# Side-chain requirements for a minibinder to a Leifsonia MarR-type protein

A glycine marks this site: it sits at the start of a helix and, having no side chain, leaves the neighbouring backbone open to a partner. The target is an HTH MarR-type domain-containing protein from Leifsonia, and the binder is a helical protein of 67 residues. All structures and binding outcomes here come from computation, and none from measurement.

Target sequence: MELTEPTDPAPAIARIRDELTTATRRGSARARRTHPSLSLVDQSLLNFIEANPGARGVDIANHFQLHKSTVSRQLKILFDLGLVQFAPDAAGSGAGPATRGQAIELTASGRILQAESSAELLAALTDRLAHWGADDLETFAALLSRYNSGA

Starting binder: SEDEEFLYQMSYSLFPEDEADKAEELYQRFVREFRAANGDGGATSEEFFDAFYDFLEPFFNELAAAQ

Backbone model:
């Protein structure tokens, strides 16, 4: 039976820091090249809203670990571009005069741009990962999901 | 205006659903205080948004700390 001593995690964590920094820089540069009018931040918001029907500003802030004022400023850009809108009151409206708890949804233009930007990222990832085996792809995806969930 | 409507709707979107009355109170208080400080037509849309975000930041920080 082979028992391995625990390995010091510090070098692996430092490597992960460096790789994530590099990946983030490359992603931002690609986003600027392919969609000059949409930042990587803009694309991430469109993707989240598309994937999460009924999402509200608070849900976006929690998911990305951003201040709520930051989310509001980022969403204002998308509202001004006509890519997002507040959903009609989907929860039963109260008898009161005010609408509450507004969800955010993509407009028709937002859905088109989200689909285009999502396909471009997928194509870039497909090209970069073209020589990877299926097991490595599934492991990488699973580890990324685990990392992002905090487990 | 469109900017005011956006901020009104966004204030509800950013507060937890059980804090909706607080969102309304803060928005109305902000509008009153902003108009008192800036008068009619003295501020740009950008100045209005920046002031609103600065007004709200302490309340969001308090909510985060309470969790």
């Amino acid at each position: 039976m082979e028992l391995t001593e625990p390995t010091d995690p510090a070098p692996a964590i430092a490597r992960i820091r460096d790789e994530l920094t590099t990946a983030t820089r490359r992603g931002s540069a690609r986003a600027r090249r392919t969609h000059p009018s949409l930042s990587l931040v803009d694309q991430s918001l469109l993707n989240f809203i598309e994937a999460n029907p009924g999402a509200r500003g608070v849900d976006i802030a929690n998911h990305f670990q951003l201040h709520k004022s930051t989310v509001s400023r980022q969403l204002k850009i998308l509202f001004d571009l006509g890519l997002v809108q507040f959903a009609p009151d989907a929860a039963g409206s109260g008898a009161g005069p005010a609408t509450r708890g507004q969800a955010i949804e993509l407009t028709a233009s937002g859905r088109i741009l989200q689909a285009e930007s999502s396909a471009e990222l997928l194509a870039a990832l497909t090209d970069r990962l073209a020589h990877w085996g299926a097991d490595d792809l599934e492991t990488f995806a699973a580890l990324l999901s685990r990392y992002n969930s905090g487990a | 205006s469109e900017d005011e409507e956006f901020l009104y709707q966004m204030s509800y979107s950013l507060f937890p659903e059980d804090e909706a009355d607080k969102a309304e109170e803060l928005y109305q208080r902000f509008v009153r205080e902003f108009r008192a400080a800036n008068g009619d037509g003295g501020a740009t849309s950008e100045e209005f948004f920046d002031a609103f975000y600065d007004f709200l930041e302490p309340f969001f920080n308090e909510l985060a700390a309470a969790q």

The glycine is the target's Gly57. The binder's first helix ends against it and Val58, and also covers the target's Leu75, Phe79 and Phe86. The binder's third helix lies along the target helix bearing Lys68, Ser69, Ser72, Arg73 and Lys76. Each step mutates the binder and is compared with the baseline, the best design up to that point.

## 1. Positions 14 and 61

Leu14 to Phe, together with Asn61 to Asp, gives a predicted gain. At the end of the first helix, leucine touches the target's Gly57 and Lys68; the larger ring also reaches Val58, Val71 and Ser72, plausibly filling the space better. Position 61, in the third helix, makes no lasting target contact either way. The contacts point to Phe14, although this step cannot separate the mutations. Both enter the baseline.

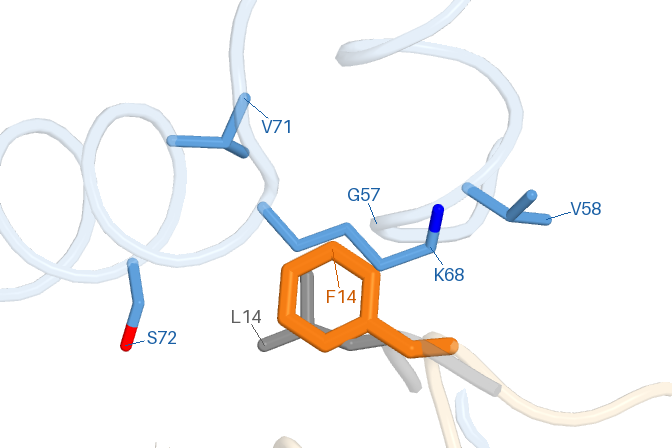
Leu14 to Phe beside Gly57, Val58, Lys68, Val71 and Ser72, with the old side chain gray, the new one orange and target residues blue. Each close-up shows one of several predicted models, with close polar atoms joined by dashes; a bond that most other predictions lack is treated as absent in the text.

## 2. Positions 10, 17 and 60

Predicted binding is weaker with Met10 to Leu, Glu17 to Arg and Phe60 to Glu. In the baseline, Met10 rests on the target's Leu75 and Phe86, the loop residue Glu17 grazes Arg56 and Ala98, and Phe60 lies against Lys68. The variant cannot be placed reliably, so altered packing and altered charge both remain possible causes. The baseline stands.

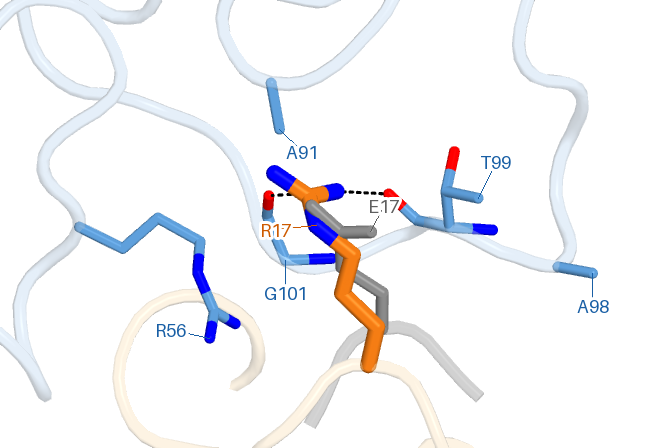
Glu17 to Arg near the target's Arg56, Ala91, Ala98, Thr99 and Gly101.

## 3. Positions 3 and 53

Asp3 to Asn with Tyr53 to Ser brings a large predicted loss, and no dependable pose. Asp3 forms a salt bridge with the target's Lys76, while Tyr53, on the third helix, covers Lys68, Ser69 and Ser72 and hydrogen-bonds to the last. Asparagine lacks the charge and serine the reach; either could matter. Neither is kept.

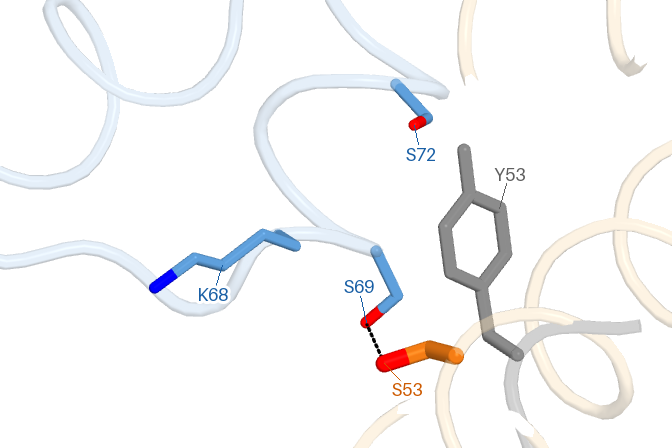
Tyr53 to Ser opposite the target's Lys68, Ser69 and Ser72.

## 4. Position 13

Ser13 to Phe makes predicted binding much weaker. Ser13 forms backbone-to-backbone hydrogen bonds with the target's Gly57 and Val58, and also bonds to the backbone of Gln102. The variant's position is uncertain, but so close an approach probably leaves no room for a ring. Serine stays.

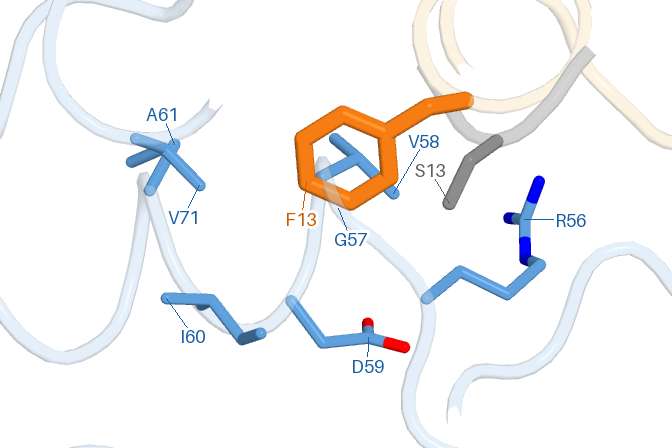
Ser13 to Phe, overlaid on the earlier pose, near the target's Arg56, Gly57, Val58 and Ile60.

## 5. Position 15

A large predicted loss follows Phe15 to Tyr, leaving the binding mode unresolved. This loop residue meets the target through a backbone hydrogen bond to Arg56, which tyrosine could equally make, so the contacts do not explain the result. The ring may instead support the binder's own loop. Phenylalanine is retained.

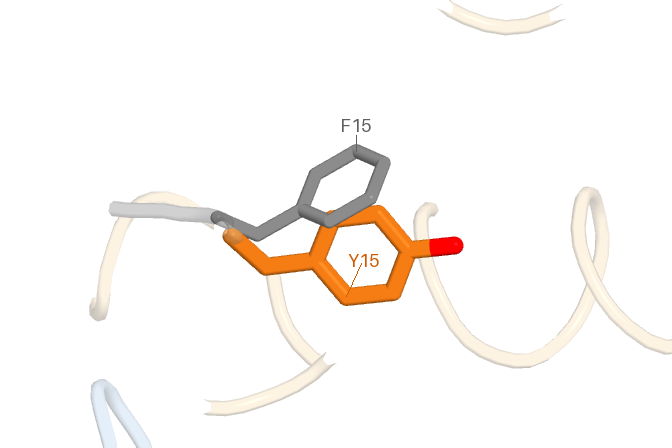
Phe15 to Tyr, with no target residue near enough to draw.

## 6. Positions 6, 17 and 46

With Phe6 to Val, Glu17 to Asp and Glu46 to Asp, predicted binding is far weaker and the complex poorly defined. Phe6, in the first helix, spans the target's Leu75, Lys76, Phe79 and Phe86, a patch valine is probably too small to cover. Shortening Glu46 could also strain its salt bridge with Arg73, whereas Glu17 has only marginal contacts to lose. The cause is not isolated, and all three are discarded.

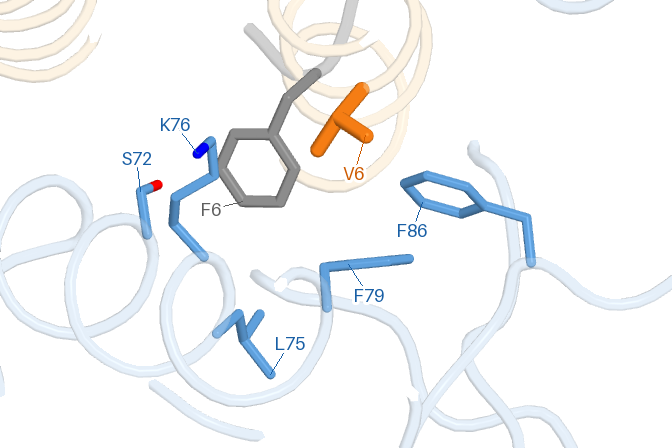
Phe6 to Val facing the target's Leu75, Lys76, Phe79 and Phe86.

## 7. Positions 13 and 15

Ser13 to Tyr and Phe15 to Tyr produce a large predicted loss, without a credible placement. Both positions hydrogen-bond to the target's Arg56 to Val58 segment in the baseline. Tyr15 is already unfavorable alone, so Tyr13 cannot be judged separately, though crowding like that inferred in step 4 is likely. The baseline is unchanged.

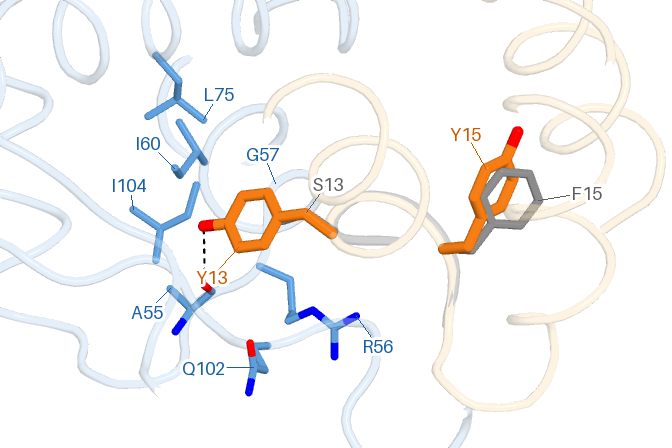
Ser13 to Tyr and Phe15 to Tyr, with the target's Arg56, Gly57, Gln102 and Ile104.

## 8. Positions 17, 46 and 50

Glu17 to Asp, Glu46 to Ile and Asp50 to Trp weaken predicted binding sharply. Glu46 and Asp50, on the third helix, both pair with the target's Arg73, and their hydrophobic replacements cannot form salt bridges. Losing both partners may be costly, but Glu17 changes too and no trustworthy pose emerges. The set is dropped.

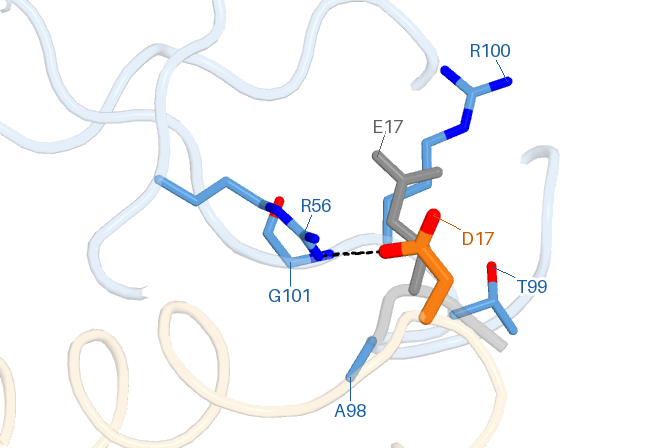
Glu17 to Asp beside the target's Arg56, Ala98, Thr99 and Arg100.

## 9. Position 53

For Tyr53 to Gln, the predicted loss is large and the pose uncertain. Glutamine can hydrogen-bond, but it offers no flat ring to lay across the target's Lys68, Ser69 and Ser72. This single mutation suggests that polarity alone cannot replace the tyrosine, which stays.

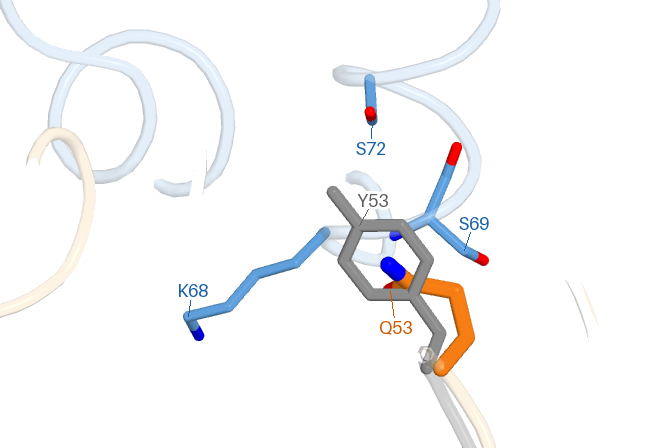
Tyr53 to Gln, superposed on the earlier pose, with the target's Lys68, Ser69 and Ser72.

## 10. Position 8

Tyr8 to Arg makes predicted binding much stronger. Neither side chain at this first-helix position holds a steady target contact. Elsewhere, the binder's Met10 picks up the target's Ser72, and Asp3 settles against Lys76 while nearing the like-charged Asp80. These changes hardly explain the gain; a positive charge may help stabilize this very acidic binder. Arg8 joins the baseline.

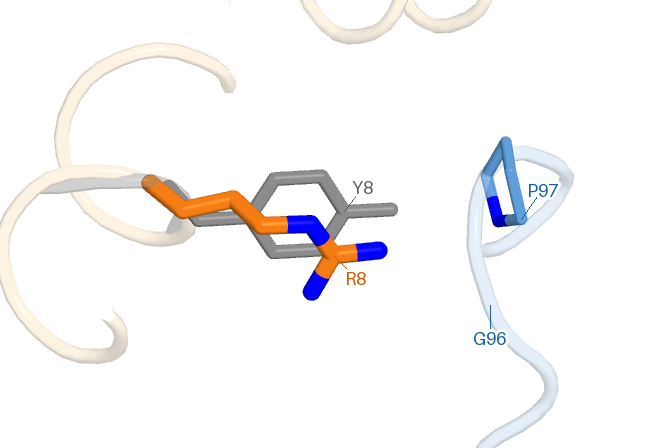
Tyr8 to Arg, with the target's Gly96 and Pro97.

## 11. Position 14

Reverting Phe14 to Leu causes a large predicted loss. Leucine keeps the target's Gly57 and Lys68 but gives up Val58, Val71 and Ser72. The binder's Phe6 also loses Leu75, and Glu46 its salt bridge with Arg73. In this background the ring appears to seat the wider interface, and it is kept.

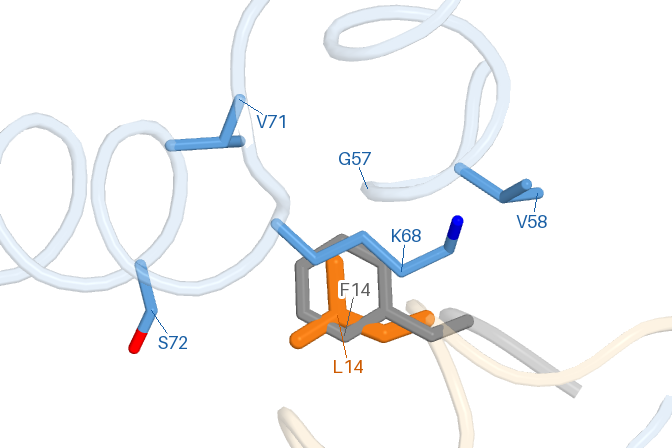
Phe14 to Leu among the target's Gly57, Val58, Lys68, Val71 and Ser72.

## 12. Positions 8, 20 and 60

Predicted binding falls steeply with Arg8 to Asp, Ala20 to Ser and Phe60 to Trp. The first reverses the newly added charge, the second puts a hydroxyl where the second helix touches the target's Arg100, and the third enlarges the ring against Lys68. With no reliable structure, their effects cannot be apportioned, and none is adopted.

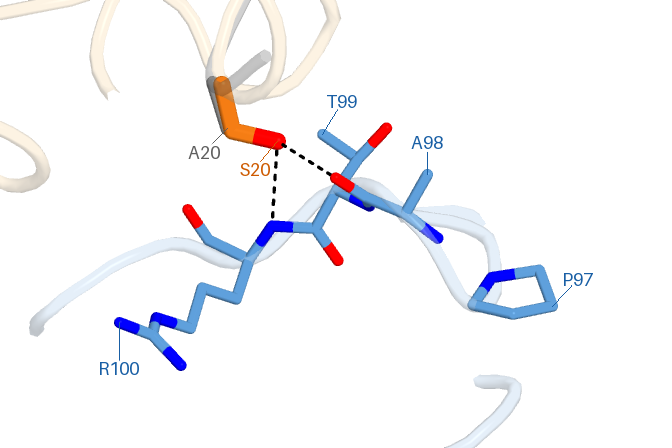
Ala20 to Ser beside the target's Pro97, Ala98, Thr99 and Arg100.

## 13. Positions 9, 14 and 50

Gln9 to Met, Phe14 to Leu and Asp50 to Gln yield a predicted gain. Met9 stays on the target's Phe86, a suitable partner for a nonpolar chain, but forfeits glutamine's hydrogen bond to Gln102. Leu14 again touches only Gly57 and Lys68, and Gln50 merely brushes Arg73.

The binder shifts: its Met10 reaches Phe79, Pro16 meets Val58 and Tyr53 meets Arg73, while Asp3 leaves both Lys76 and Asp80. Since Leu14 alone is unfavorable, Met9, Gln50 or both presumably compensate, perhaps through this new seating. All three are carried forward.

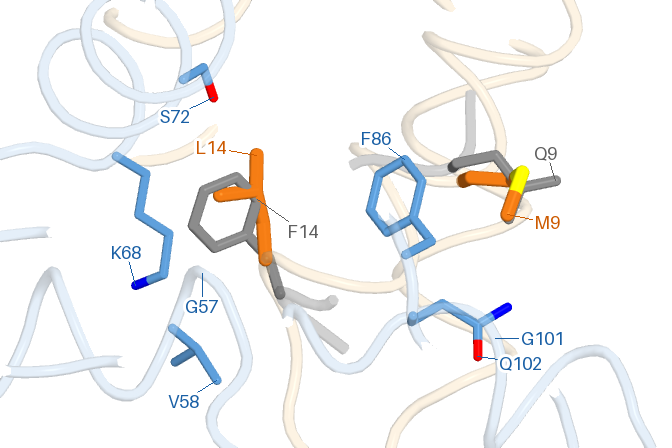
Phe14 to Leu and Gln9 to Met, with the target's Gly57, Lys68, Phe86 and Gln102.

## 14. Positions 15 and 53

Phe15 to Ile plus Tyr53 to Leu leaves predicted binding far weaker. Ile15 loses the backbone hydrogen bond to the target's Arg56, and Leu53 keeps Arg73 but exchanges Ser72 for Ser69. The binder's Met10 and Pro16 lose their new contacts, although Asp3 regains its salt bridge. Either aromatic residue may be missed, and both are retained.

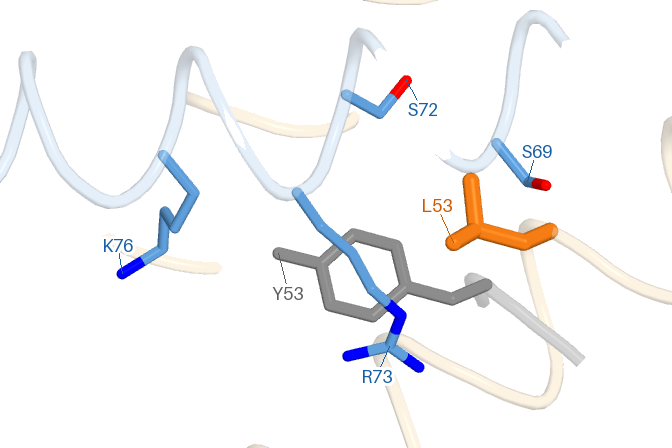
Tyr53 to Leu along the target's Ser69, Ser72, Arg73 and Lys76.

## 15. Positions 52 and 53

The pair Phe52 to Leu and Tyr53 to Arg incurs a large predicted loss, with no convincing pose. Phe52 only skims the target's Ser72, whereas Tyr53 lies on Ser72 and Arg73. Arginine would remove that ring and bring like charges together, though Leu52 might also disturb the binder's core. The baseline holds.

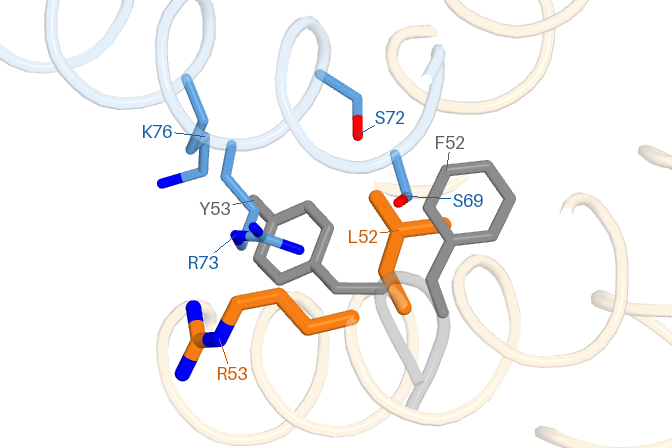
Tyr53 to Arg and Phe52 to Leu near the target's Ser69, Ser72, Arg73 and Lys76.

## 16. Position 56

Leu56 to Phe results in much weaker predicted binding. Leucine, on the third helix, rests on the target's Ser69; phenylalanine finds no steady contact. The binder moves, and although its Leu14 gains Val71 and a backbone hydrogen bond to Lys68, Met10 loses Phe79, Pro16 loses Val58 and Glu57 loses its packing on Ser69. The ring seems too bulky for this seating, so leucine stays.

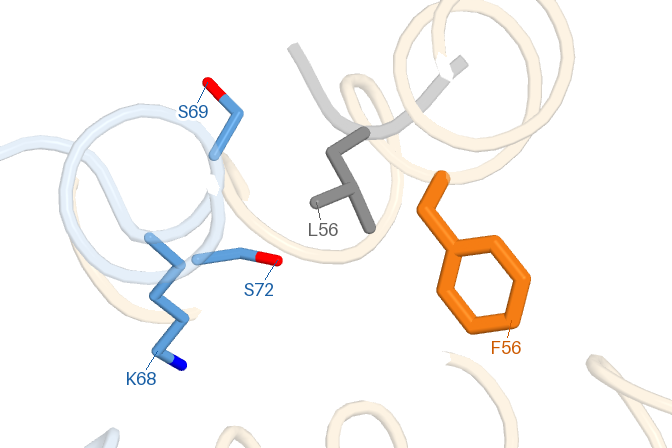
Leu56 to Phe beside the target's Lys68, Ser69 and Ser72.

## What the target asks of a binder

The best design is that of step 13, carrying Tyr8 to Arg, Gln9 to Met, Asp50 to Gln and Asn61 to Asp. Its interface is modelled with confidence, and its predicted binding is much stronger than at the start.

Final binder: SEDEEFLRMMSYSLFPEDEADKAEELYQRFVREFRAANGDGGATSEEFFQAFYDFLEPFFDELAAAQ

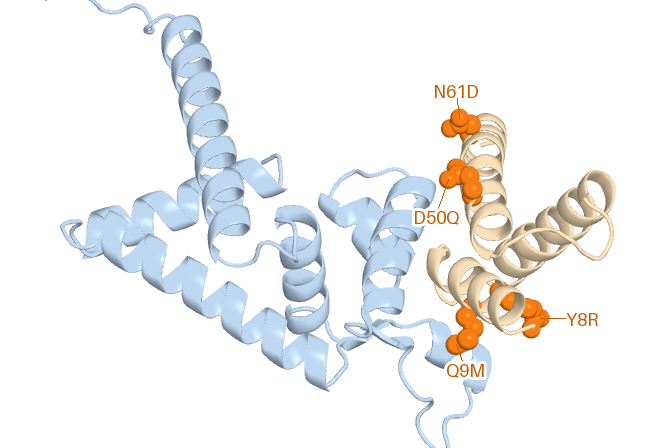
The final complex, with the target pale blue, the binder pale orange and side chains differing from the start as orange spheres.

The predictions favor a small residue, serine, at binder position 13, where the backbone bonds to the target's Gly57 and Val58, and phenylalanine at 15 in the adjoining loop. The target's Leu75, Phe79 and Phe86 patch is served by sizeable nonpolar side chains, here Phe6, Met9 and Met10, although none is tested alone. Position 14 depends on context: phenylalanine is preferred in the earlier pose, while leucine is accommodated alongside Met9 and Gln50.

On the third helix, the predictions favor tyrosine at 53 against the target's Ser72 and Arg73, and leucine at 56 against Ser69, flanked by the binder's Phe49, Glu57 and Phe60. Arginine is favored over tyrosine at 8 despite making no steady contact, while the salt bridges from positions 3 and 50 appear dispensable in the final pose. The changes to avoid, by these predictions, are rings at 13 or 56 and replacement of Phe15 or Tyr53.